The target is a pentapeptide repeat-containing protein from Streptomyces caelestis, or possibly one domain of it. The site combines a helical stretch at its N-terminus with the loops that follow, and the binder is an 83-residue minibinder.

Target sequence: MREVRHTVIRLIRDHLRLSHSHPRSWQGHGFDFTGAVFDGADFSSTEFIGGTVDFTGAQFTGSAVDFNVVFNGGTVDFSRAYGVAPNGLPSSGSSLPPGLILPPTW

Starting binder: DEFEKYYNIFKEFVEKQKKEKKDIGEVKKKFYELFKEFKKDFEKSKNKEILVKYTKKFIELLFELFSKYSPNFKINLSELLKQ

The binder's third helix lies against target V4, T7, V8, L11 and W26, while its tail runs along target G30 to V37. Every structure and outcome here is a computed prediction, with no binding measured. Each trial mutates the working design, meaning the best binder so far.

Is L77T/L81Q expected to keep, gain or lose binding? It is likely to lose binding. In the binder's tail, L77 packs against target I12, F31 and F33, and L81 against R5, V8, I9, F33 and A36. Polar replacements probably suit this greasy surface poorly, and the variant has no reliable pose.

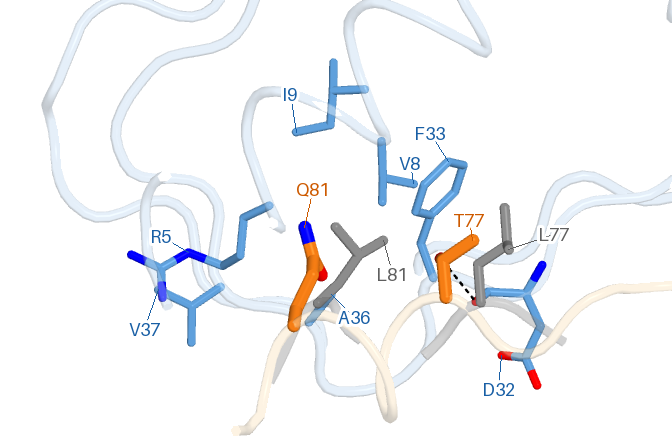
L77T/L81Q near target V8, I9 and F33, with old side chains gray, new ones orange and target residues blue. Each close-up shows one of several predicted models, with close polar atoms joined by dashes; the description keeps to bonds found in a majority of the models.

Would P71D/L81K impair recognition of the target? Yes, severely, the prediction says. Binder P71 only grazes the target's loops, so the likelier culprit is the charge that replaces L81 among hydrophobic neighbors. No convincing complex emerges to check this.

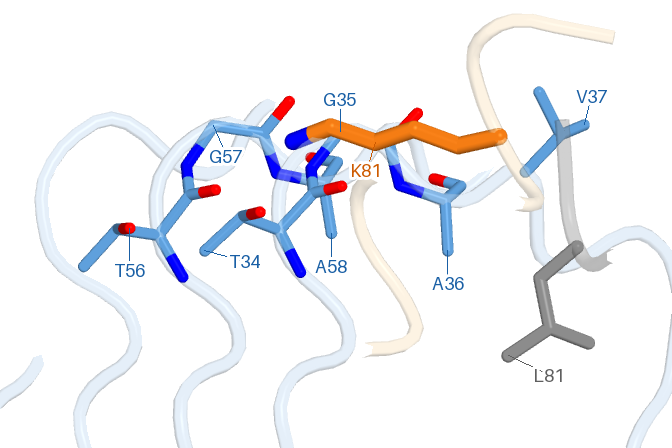
L81K laid onto the earlier pose, near target T34 to V37.

Is K48R/L77K predicted to be the better binder? No, it is far worse, with no dependable pose. Arginine could in principle keep the salt bridge from binder K48 to target E3. Lysine at 77, however, brings a charge to the target's I12, F31 and F33, which is probably costly.

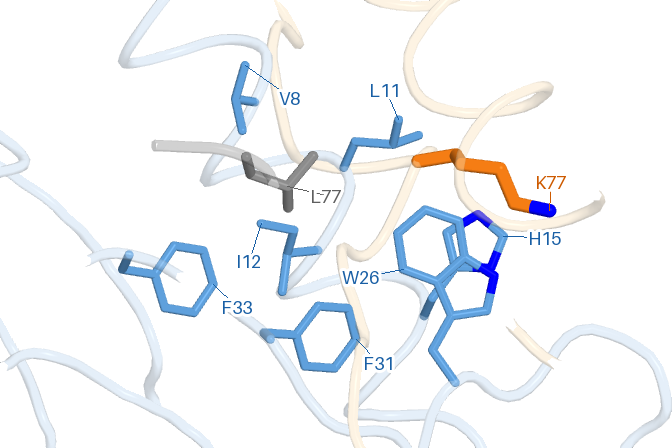
L77K laid onto the earlier pose, near target I12, F31 and F33.

Does F63M/K74P make a weaker binder? No, it is predicted to be stronger. On the third helix, flexible M63 keeps the phenylalanine's contacts with target W26 and H29 and adds F31. P74 gives up a salt bridge to target D54 but still touches G30 and F31, and may stiffen the binder's loop. Either could explain the gain, and both enter the working design.

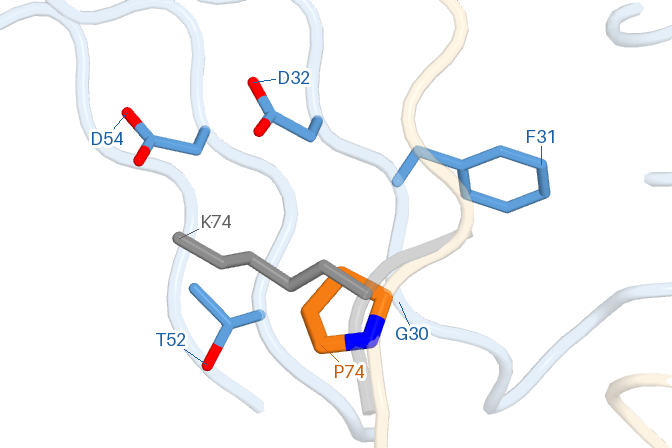
K74P beside target G30, F31, D32 and D54.

What happens to binding with V52E/I75F? It is modelled as weaker. Binder E52 now packs on target T7, and F75 retains the backbone hydrogen bonds to target G30 and D32. Farther along the tail, though, S78 loses target F33 and L81 loses I9, so the larger ring may be nudging the tail out of place.

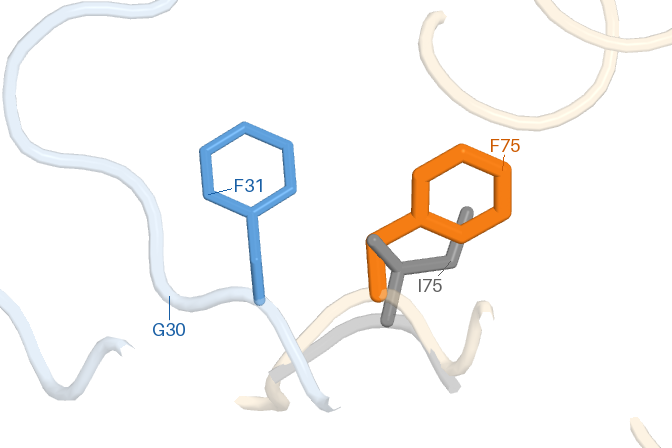
I75F next to target G30 and F31.

Should L81I/K82V keep, gain or lose binding? A large loss is expected, and the pose becomes uncertain. Isoleucine is as greasy as leucine, so shape may matter where binder residue 81 meets target V8, I9 and F33. K82, which touches target G35, changes too, and both new residues branch close to the backbone, which could disturb their short helix.

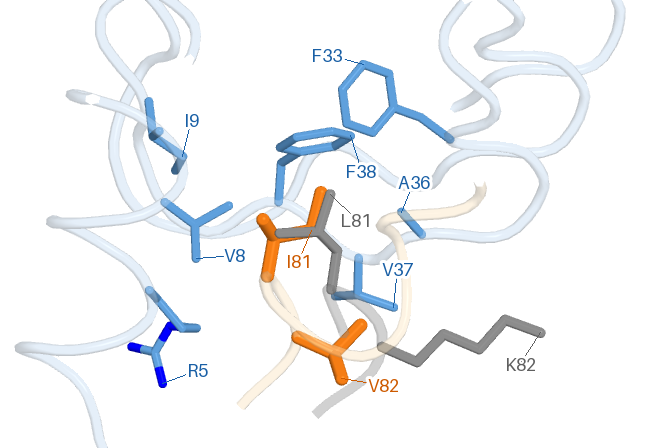
L81I/K82V near target V8, I9, F33 and V37.

Would L77Q impair recognition? Yes, the predicted damage is large. This single mutation puts a polar amide where leucine packs on target I12 and F33, and no trustworthy pose remains. Together with the threonine and lysine variants, it suggests that position 77 needs a hydrophobic side chain.

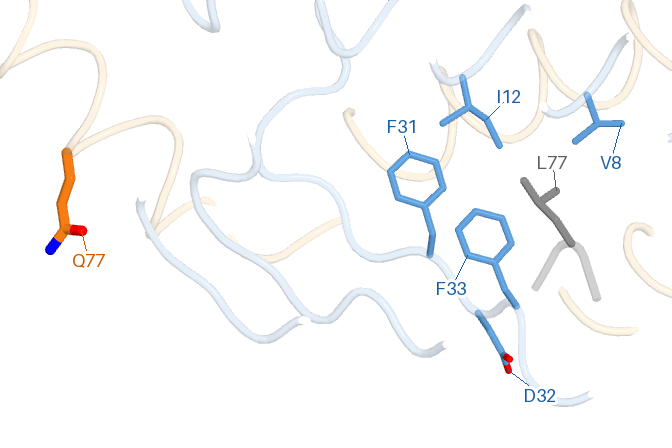
L77Q laid onto the earlier pose, near target I12, F31 and F33.

Is P74Y/S78N the better binder? No, it is predicted to be far worse. Binder P74 rests on target G30 and F31, while S78 touches F33 and forms a backbone hydrogen bond with D32. Larger side chains may crowd this close approach, though the lack of a firm pose leaves the cause open.

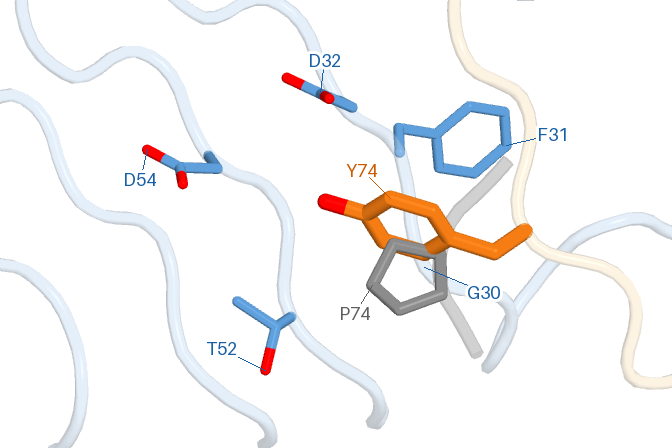
P74Y beside target G30, F31 and D32.

Does M63K/S78Y weaken the binder? Yes, greatly, according to the model, which cannot place it with confidence. Lysine brings a charge to where M63 meets target W26, H29 and F31. Tyrosine again enlarges the binder's small S78 beside target F33, and either change could be responsible.

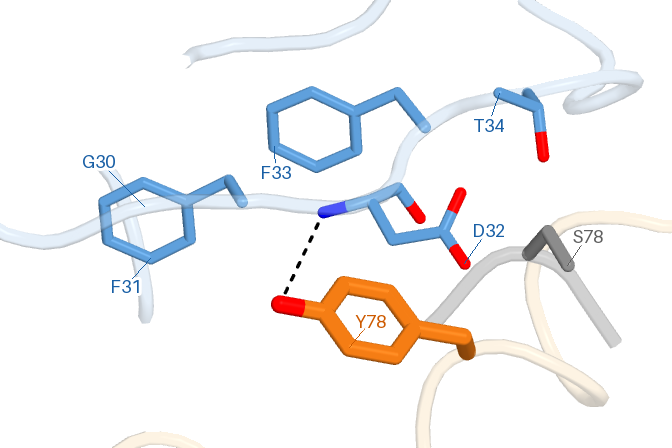
S78Y near target D32, F33 and T34.

What happens if we go with I59V/S67I? Predicted binding improves. The shorter V59 keeps target L11 but lets go of V8 and W26, while I67 trades a hydrogen bond to target H29 for packing on W26 and H29. Binder F35 and L51 gain target V4, although L77 loses I12 and its backbone bond to D32. The third helix may be settling into a better fit, and both mutations carry forward.

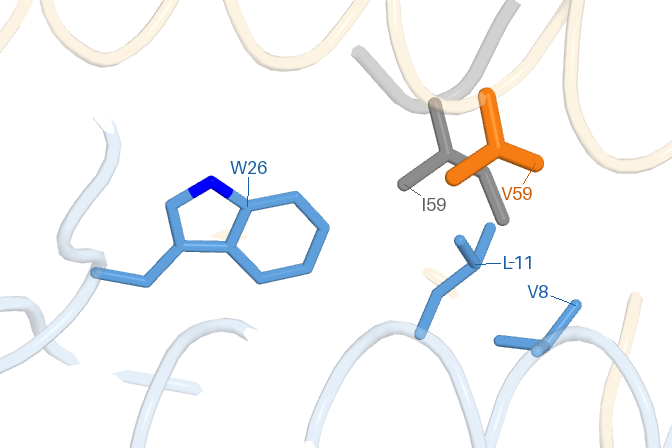
I59V among target V8, L11 and W26.

Is E60A likely to keep, gain or lose binding? It is likely to lose a great deal. From the third helix, E60 packs on target L11 and hydrogen-bonds to H15. Alanine is too short to do the same job, which probably explains why the pose is no longer credible.

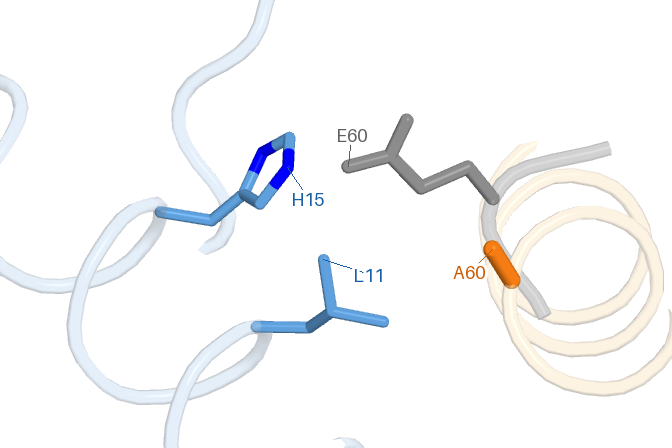
E60A facing target L11 and H15.

Would E43K/K56E impair recognition? No, recognition is expected to improve. Binder K56 packs on target T7 and L11, and its replacement keeps L11 while forming a salt bridge with target R10. E43 only brushes target M1, and K43 has no consistent contact here. The new charge pair is the plausible source of the gain, though it is not tested alone. Both mutations join the working design.

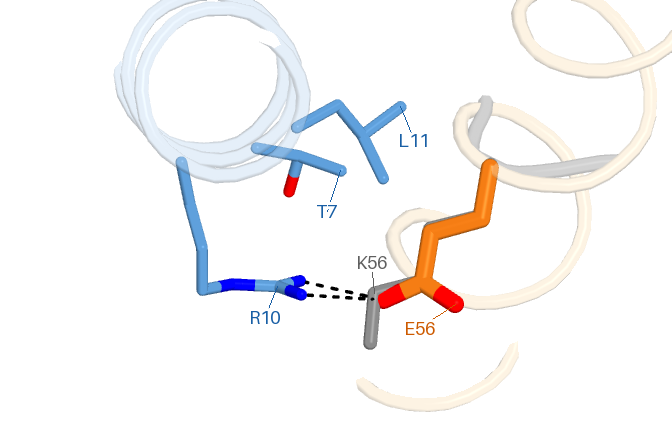
K56E near target T7, R10 and L11.

Is V52A/Q83F predicted to bind better? No, worse. Binder residue 52 makes little contact before or after. At the binder's C-terminus, F83 keeps a hydrogen bond to target R5 but exchanges the backbone bond to M1 for packing, and binder L51 also loses M1. A looser hold on the target's N-terminus may be the cost.

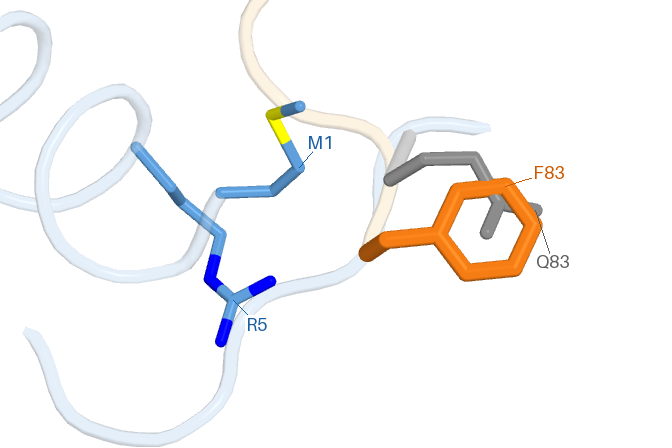
Q83F beside target M1 and R5.

Does K48N/L51Y make a weaker binder? Yes, a much weaker one in the prediction. Neutral N48 loses the salt bridge to target E3. Y51 still touches target M1 and V4, but binder F35 and T55 both lose V4, and T55 loses T7. The missing charge and the bulkier ring may each help unseat the third helix.

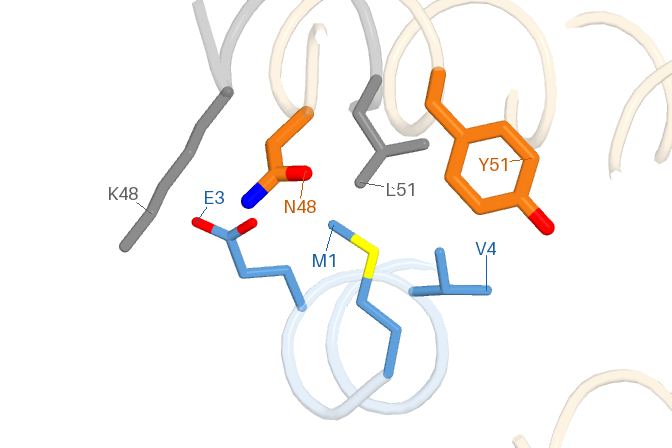
K48N/L51Y near target M1, E3 and V4.

What does N76S do to binding? Very little, as it is predicted to be roughly unchanged. In the binder's loop, serine packs on and hydrogen-bonds to target D32 just as asparagine does, so either small polar residue seems adequate. The working design keeps N76.

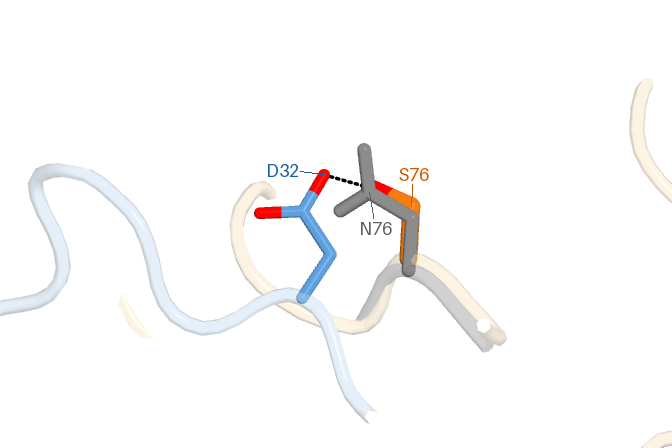
N76S next to target D32.

Is F66L expected to keep, gain or lose binding? It is likely to gain. Neither side chain at this third-helix position touches the target consistently, so the contacts do not explain the result. Packing within the binder may be involved. The working design takes L66.

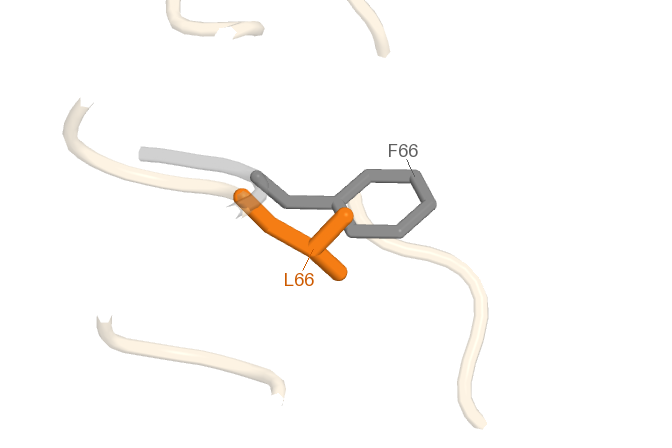
F66L, with no target residue close enough to be drawn.

Would E60Q/N76H impair recognition? Yes, a large impairment is predicted. Binder H76 preserves the contacts with target D32. Q60 still hydrogen-bonds to target H15 but no longer packs on it or on L11, and the binder's second helix loses target M1 and V4. As with alanine, losing glutamate's charge or fit may be the problem, though H76 could contribute.

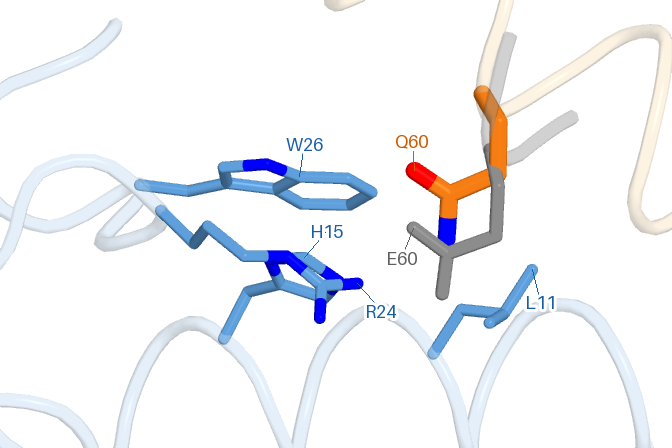
E60Q near target L11, H15 and W26.

The best design overall is the one that takes F66L, and it carries E43K/K56E/I59V/F63M/F66L/S67I/K74P. It has a confidently modelled interface and is predicted to bind far better than the starting binder.

Final binder: DEFEKYYNIFKEFVEKQKKEKKDIGEVKKKFYELFKEFKKDFKKSKNKEILVKYTEKFVELLMELLIKYSPNFPINLSELLKQ

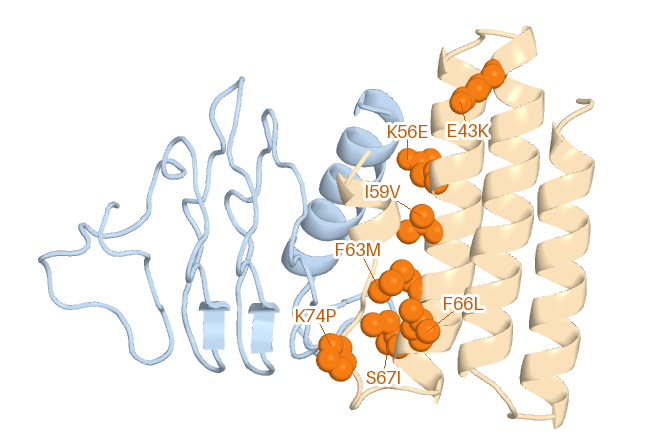
The final complex, with the target pale blue, the binder pale orange and side chains that differ from the start as orange spheres.

The predictions favor a binder that covers this target's hydrophobic surface from both its third helix and its tail. In the tail, that means leucines at 77 and 81, against the patch formed by target V8, I9 and F33, and backbone hydrogen bonds from I75 to target G30 and D32. On the helix, the favored design sets L51 against target V4, V59 against L11, and M63 and I67 against W26.

Around that core, the predictions favor binder K48 opposite target E3, E56 opposite R10 and E60 at H15, with asparagine or serine at 76 beside D32. The clearest things to avoid, each tested alone, are a polar side chain at 77 and shortening E60. Paired mutations also argue, less directly, against replacing L81, putting a charge at 63, removing the one at 48, or adding bulk at 51, 75 and 78.